Designing a minibinder for a STAS/SEC14 domain-containing protein

This site on a STAS/SEC14 domain-containing protein from Cytophagales poses a mixed chemical problem. Nonpolar side chains lie among lysines, amides and exposed backbone, and any polar group that a binder covers gives up water and needs a new partner. The binder here is an 88-residue miniprotein. All structures and outcomes below come from computation, and none from measurement.

Target sequence: MSSEFIYDKKHCKIDYLADINAVQIIWNGFSIPKDFQEACNFALDLLIQNKSGKLLVDNRNSKVVSQENQEWLATTWYEKASKNGYKASAVIVSDNILNKMSIKSIEERKNQLGLQSQHFNNVDEAKTWLKTI

Starting binder sequence: MRRRRRDDDDDWSTLRFRFELDGVLVRIRAELDDDNVAEAQVEASGPNPEEFEEIEDDIIEQFEEFGLRRRFRRSGNTYIIYARRRRR

Here is the predicted structure of the unmutated complex.
């Protein structure tokens, strides 16, 4: 068992957390559309491979999500993910108001698709919630 | 062709952000060289002074790690932050 991330780039690190059957995504900085889409699609493949419908998204070191990335998530990724077993995400939020606003349309799309999404200030609470799903 | 420096680098990307916060419209345009911010412009229209002070720190936080030199300008209810890399 490796302690290294399965996806490990400057903009994003992704791993599978077997103890809670969830995919962890840790964002860092800004992500251009190519990098953002690559990471999100990698995460979806990992969800499918492990028959997991749960994401643990860590936005504490993320910067704002660009308009293009917001639109791509809302119009493309979430619809595809929901058809492939994705059901819930726990999001560890940044205190930065711009970061919070940049994911607002994304959270609205999750709600429209009937996907569960909950925000937390720390990892332990996020994991505890994901165990109940 | 007025953006000579950035137009000469095929790795440049432009990221755009638009938010509305309690009637304040915030627009951000960021130019990236690879995954580093090279330049940013932020426009906030319509804030009262207290609202701008609350969001100004959050705006600066987005770009402070990139070592950009910023200029601040205020004209009535419009606040603009220009941030760019030092001249080479």

Substitutions are always in the binder. Each trial is made on the best design so far, called the parent, and is compared with it.

1. What does F19L+N36W do? Binder F19, on the first strand, rests against target L98 and M101, while binder N36, on the third, grazes target K10. Result: Predicted affinity falls, and the parent stays. The variant cannot be placed reliably on the target, so contacts offer no explanation. Branched leucine may fit the nonpolar patch poorly, or tryptophan may be too bulky beside the lysine.

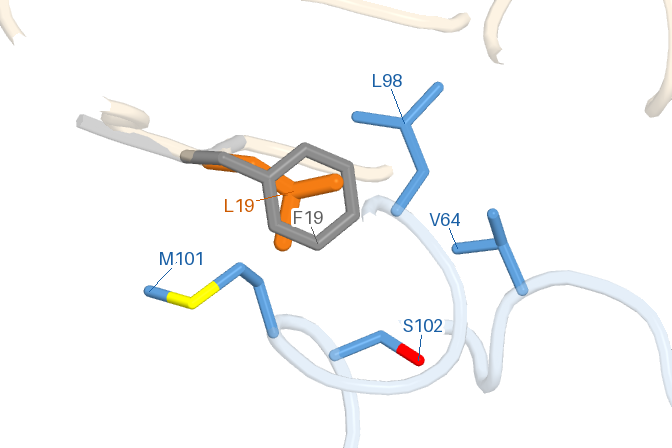
F19L is shown with target V64, L98, M101 and S102, with the old side chain gray, the new one orange and target residues blue. These views use one predicted model apiece and draw its polar contacts as dashes; the text goes by what most predictions agree on, which may be fewer bonds.

2. How does F17Q+D58L fare? Binder F17, on the first strand, touches target V64. Binder D58, on the helix, lies against target N96 and I97, hydrogen bonding to N96 through its own backbone and also to the backbone of I97. Result: The pair is computed to be strongly unfavorable and is dropped. No dependable binding mode emerges. Each substitution plausibly mismatches its surroundings, since glutamine brings a polar group to a valine and leucine's side chain cannot hydrogen bond.

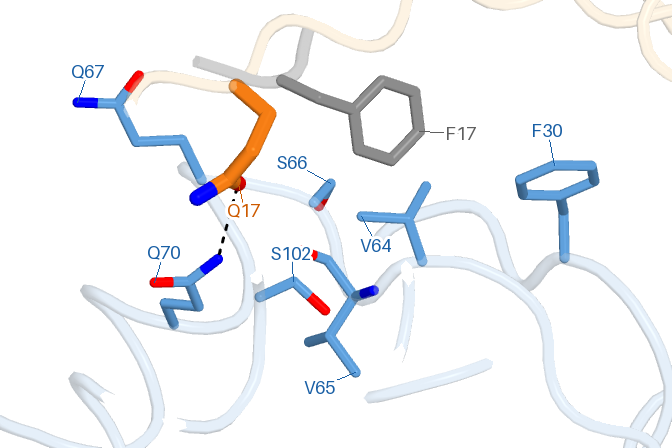
F17Q is shown with target F30, V64, S66 and Q67.

3. What follows from L21I+F66L? Binder L21, on the first strand, brushes target I97 and M101, and binder F66, in a loop, leans on target F30. Result: The variant underperforms badly in silico and is set aside. Its position on the target is uncertain. Both substitutions preserve nonpolar character, so shape may be the difficulty, but neither can be singled out.

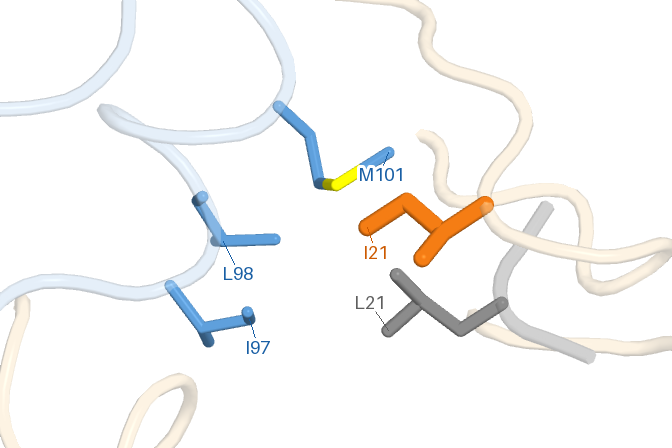
L21I is shown with target I97, L98 and M101.

4. How does F19L+E65S compare with the parent? Binder F19 covers target L98 and M101, and binder loop residue E65 forms a salt bridge with target K63. Result: Predicted affinity falls, leaving the parent in place. There is no trustworthy complex to inspect. Two setbacks now share F19L, which casts suspicion on leucine there, although removing the negative charge could also contribute.

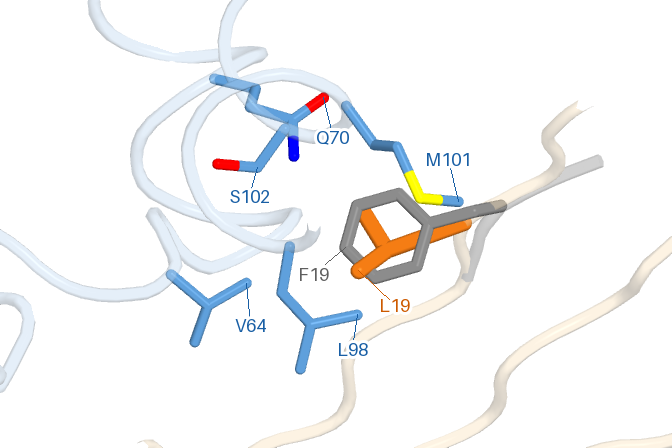
F19L is shown with target V64, Q70, L98, M101 and S102.

5. What is the effect of D58H+F66L? Binder D58 hydrogen bonds to target N96 and the backbone of I97, while binder F66 contacts target F30. Result: The pair is computed to be unfavorable and is not kept. Binder H58 still touches both neighbors and keeps its backbone bond to target N96, but loses the bond to I97. Binder L66 makes no lasting contact. Aspartate often suits the exposed backbone at the start of a helix, where target I97 sits, so its loss is a plausible cause, though not an isolated one.

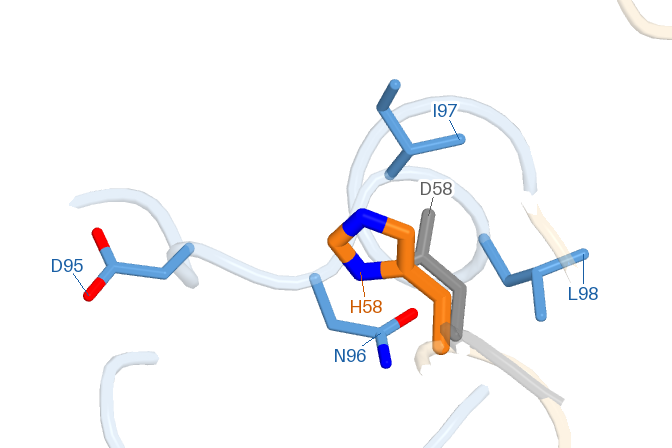
D58H is shown with target D95, N96, I97 and L98.

6. What happens with S13N+L15G, both on the first strand? Binder S13 just reaches target I32, and binder L15 nestles against target F30 and S66. Result: Predicted affinity falls sharply, and the parent stands. The variant finds no convincing placement. Glycine removes a nonpolar side chain and tends to destabilize strands, making it the likelier cause, but S13N is not tested alone.

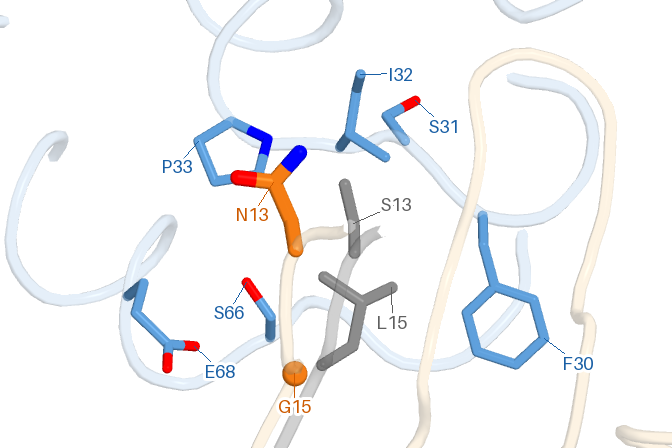
S13N+L15G is shown with target F30, S31, I32 and S66.

7. What does F19M+F66S do? Binder F19 sits on target L98 and M101, and binder F66 on target F30. Result: The variant outperforms the parent in silico by a wide margin, and both substitutions are carried forward. Binder M19 keeps the contacts with target L98 and M101, binder S66 has no steady partner, and binder Q62 stops packing against target V64. These contacts do not explain the gain. Flexible methionine may fit better than phenylalanine or leucine, or serine may suit the loop.

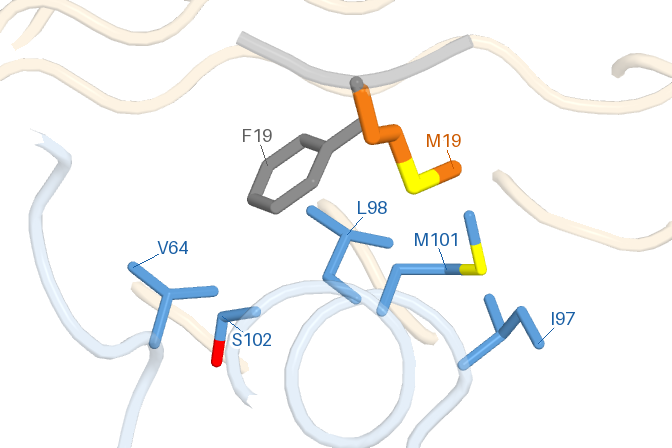
F19M is shown with target V64, I97, L98, M101 and S102.

8. How does Q62L+E65D fare? Binder Q62, on the helix, touches target L98 and hydrogen bonds to target N96, N99 and the backbone of V64. Binder E65 has no persistent contact in this parent. Result: The pair is computed to be highly unfavorable and is discarded. Binder L62 lies against target K63, V64 and L98 without those hydrogen bonds, and binder D65 stays unengaged. Nearby packing shifts, and binder D58 loses its bond to the target I97 backbone. The likely cost is covering polar groups with a side chain that cannot satisfy them.

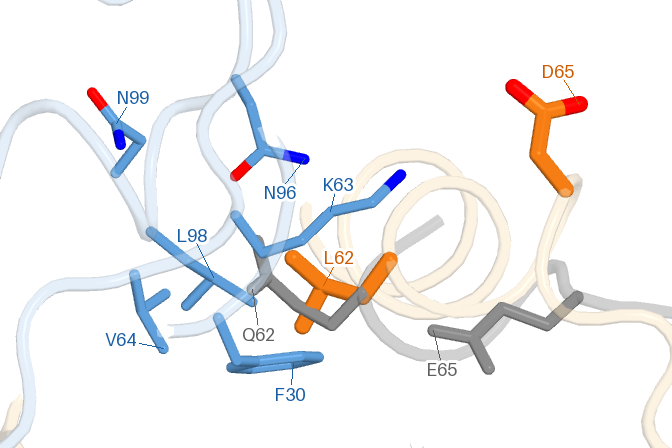
Q62L+E65D is shown with target K63, V64, N96, L98 and N99.

9. What comes of D34V+Q62E? Binder D34, in a loop, skims target I32, while binder Q62 bonds to target V64, N96 and N99. Result: Predicted affinity falls steeply, so the parent is retained. The modelled complex is too uncertain to interpret. Glutamate has nearly the shape of glutamine but adds a charge and cannot donate side-chain hydrogen bonds, which suggests that the amide matters. D34V may share the blame.

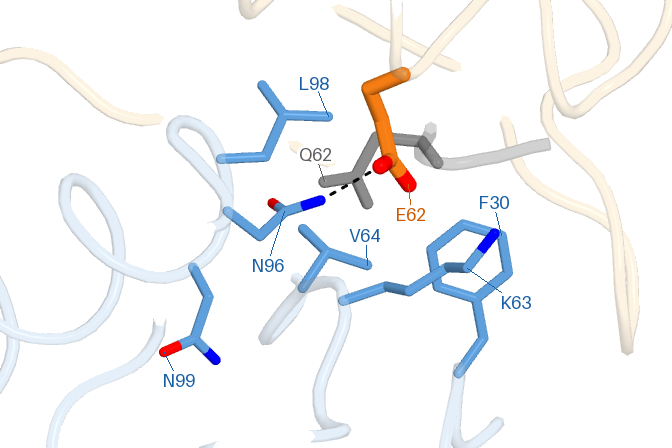
Q62E is shown with target K63, V64, N96, L98 and N99.

10. What is the effect of L15T+E61K? Binder L15 contacts target F30 and S66. Binder E61, on the helix, hydrogen bonds to target N96 and, through its own backbone, to target K63. Result: In silico the variant greatly underperforms the parent and is rejected. It has no reliable docked arrangement. Threonine may offer the aromatic ring too little nonpolar surface, and the new lysine may be repelled by target K63.

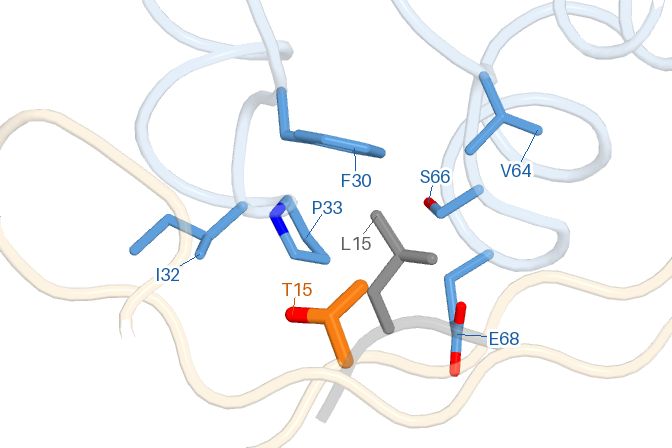
L15T is shown with target F30, I32, V64 and S66.

11. How does N36D+G67E compare with the parent? Binder N36 lightly touches target K10, and binder G67, on the fourth strand, has no regular contact. Result: Predicted affinity rises, and both substitutions join the parent. Binder D36 forms a salt bridge with target K10, while binder E67 finds no steady partner. Adding a complementary charge with almost no change in size is the likely benefit, though an indirect effect of G67E remains possible.

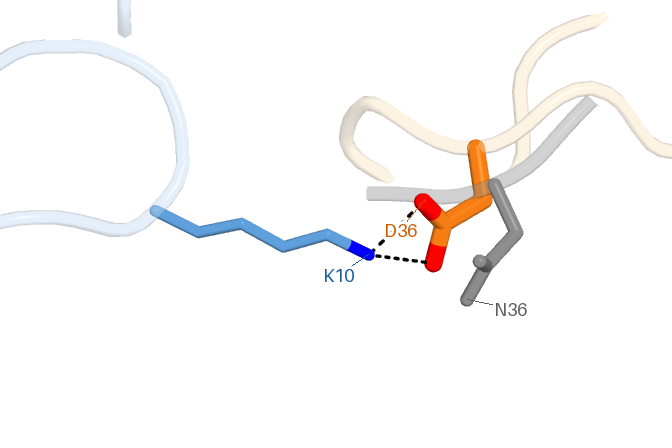
N36D is shown with target K10.

12. What happens with E20R+Q62R? Binder E20, on the first strand, grazes target M101. Binder Q62 lies against target K63 and L98 and bonds to target V64, N96 and N99. Result: The pair is computed to be very unfavorable, and the parent stays. No clear binding mode is found. Arginine may be too long for the space that glutamine fills. Every replacement of binder Q62 so far accompanies a large predicted loss, although each comes with a second substitution.

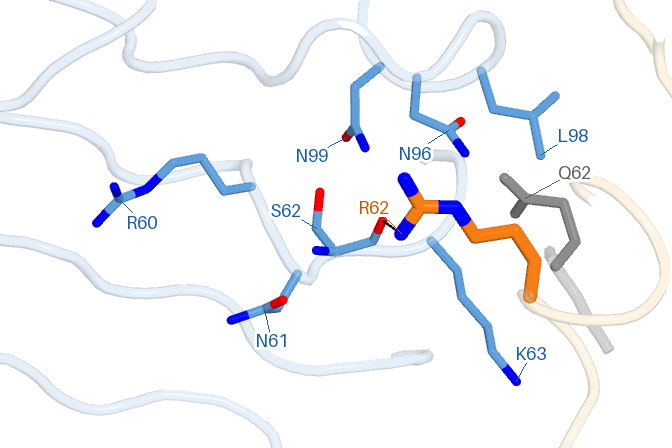
Q62R is shown with target R60, K63, N96, L98 and N99.

13. What does D11N+L21M do? Binder D11, in a loop, has no stable contact, and binder L21 only brushes target I97. Result: Predicted affinity is about unchanged, and neither substitution is kept. Binder M21 settles against target I97, while binder N11 remains unengaged. Closer packing at this spot appears to add little.

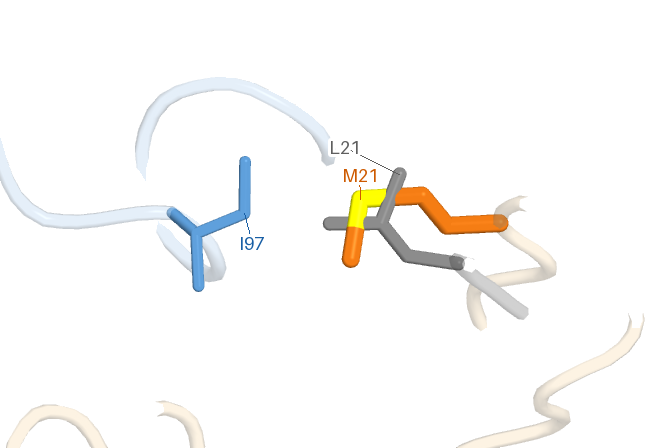
L21M is shown with target I97.

14. What follows from E61D+F63D, both on the helix? Binder E61 bonds to target K63 and N96, and binder F63 rests on target F30. Result: The variant underperforms severely in silico and is dropped. Its contacts cannot be assigned with confidence. Exchanging an aromatic ring for a charge beside target F30 is probably costly, and the shorter acid at binder position 61 may add to the loss, since aspartate suits helices less well.

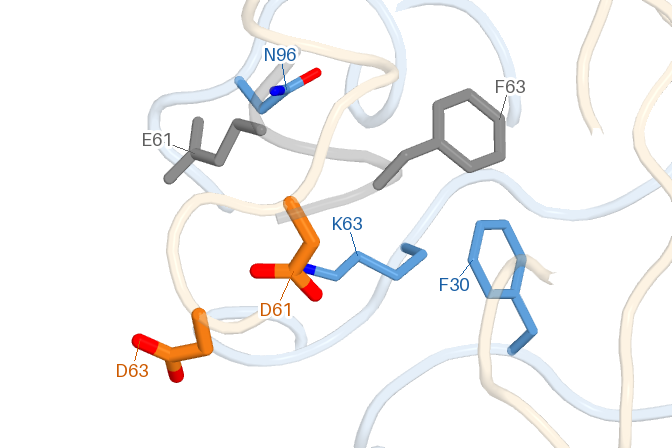
E61D+F63D is shown laid onto the parent's pose, with target F30, K63 and N96.

15. How does R18Q+E64R fare? Binder R18, on the first strand, just reaches target Q67, and binder loop residue E64 forms a salt bridge with target K63. Result: The pair is computed to be roughly neutral, so the parent remains. Neither new side chain holds a target contact, and binder E61 loses its bond to target N96. However, target K63 gains a salt bridge from binder E65 and a backbone hydrogen bond from binder Q62, and binder L32 meets target F30. These shifts may offset the losses.

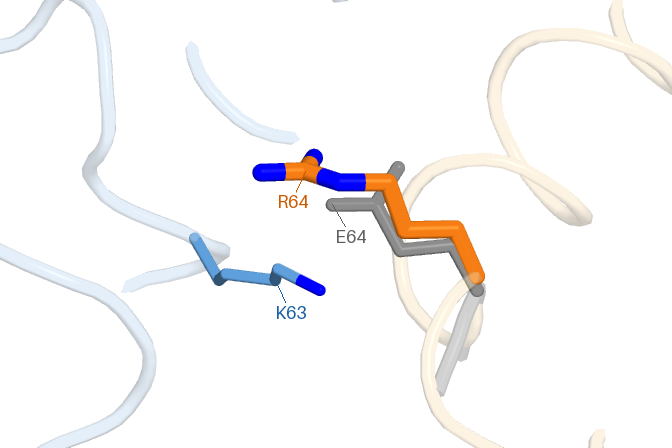
E64R is shown with target K63.

16. What comes of F17V+R18L? Binder F17 now spreads across target V64, L98, M101 and S102, while binder R18 skims target Q67. Result: The variant about matches the parent in silico and is not adopted. Binder V17 keeps only target V64, and the backbone of binder L18 bonds to target Q67. Binder L21 gains target M101, binder L32 gains target F30, and binder Q62 shifts its packing from target L98 to V64. Unlike glutamine, valine is nonpolar, and its neighbors may compensate for its smaller size.

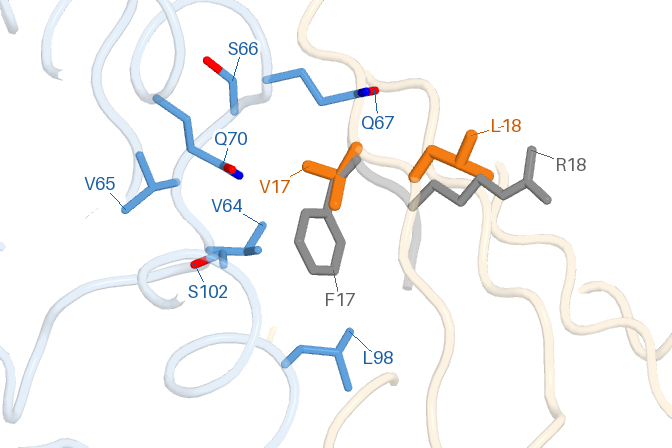
F17V+R18L is shown with target V64, Q67, L98 and S102.

The best design overall comes from trial 11 and carries F19M+N36D+F66S+G67E. Its predicted affinity is far above that of the starting binder, and its interface is modelled with confidence.

Final binder sequence: MRRRRRDDDDDWSTLRFRMELDGVLVRIRAELDDDDVAEAQVEASGPNPEEFEEIEDDIIEQFEESELRRRFRRSGNTYIIYARRRRR

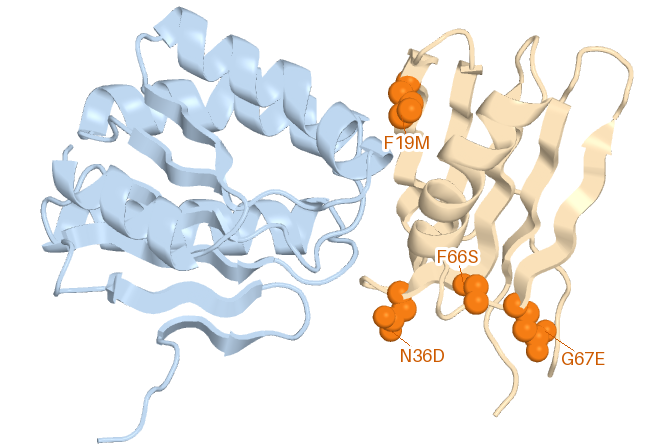
The whole final complex is shown with the target pale blue, the binder pale orange and the side chains that differ from the start as orange spheres.

The predictions favor a binder that covers two nonpolar patches and satisfies the polar groups beside them. Binder L15, V37 and F63 cover target F30, while binder F17, M19 and I59 cover the patch formed by target V64, L98 and M101. Methionine appears to suit binder position 19, and position 17 tolerates valine, at least alongside R18L. A backbone hydrogen bond ties binder R16 to target Q67.

Among polar residues, the predictions favor glutamine at binder position 62 for target N96, N99 and the V64 backbone, and aspartate at binder position 58 for the target I97 backbone. They also favor acids near the target's lysines, with binder D36 facing K10 and binder E64 or E65 facing K63.

Because all substitutions come in pairs, preferences at single positions remain inferences. With that limit, the predictions argue against replacing binder Q62 or D58, putting leucine at binder position 19, or placing glycine, polar or charged residues where binder L15, F17 and F63 meet the target's nonpolar surface.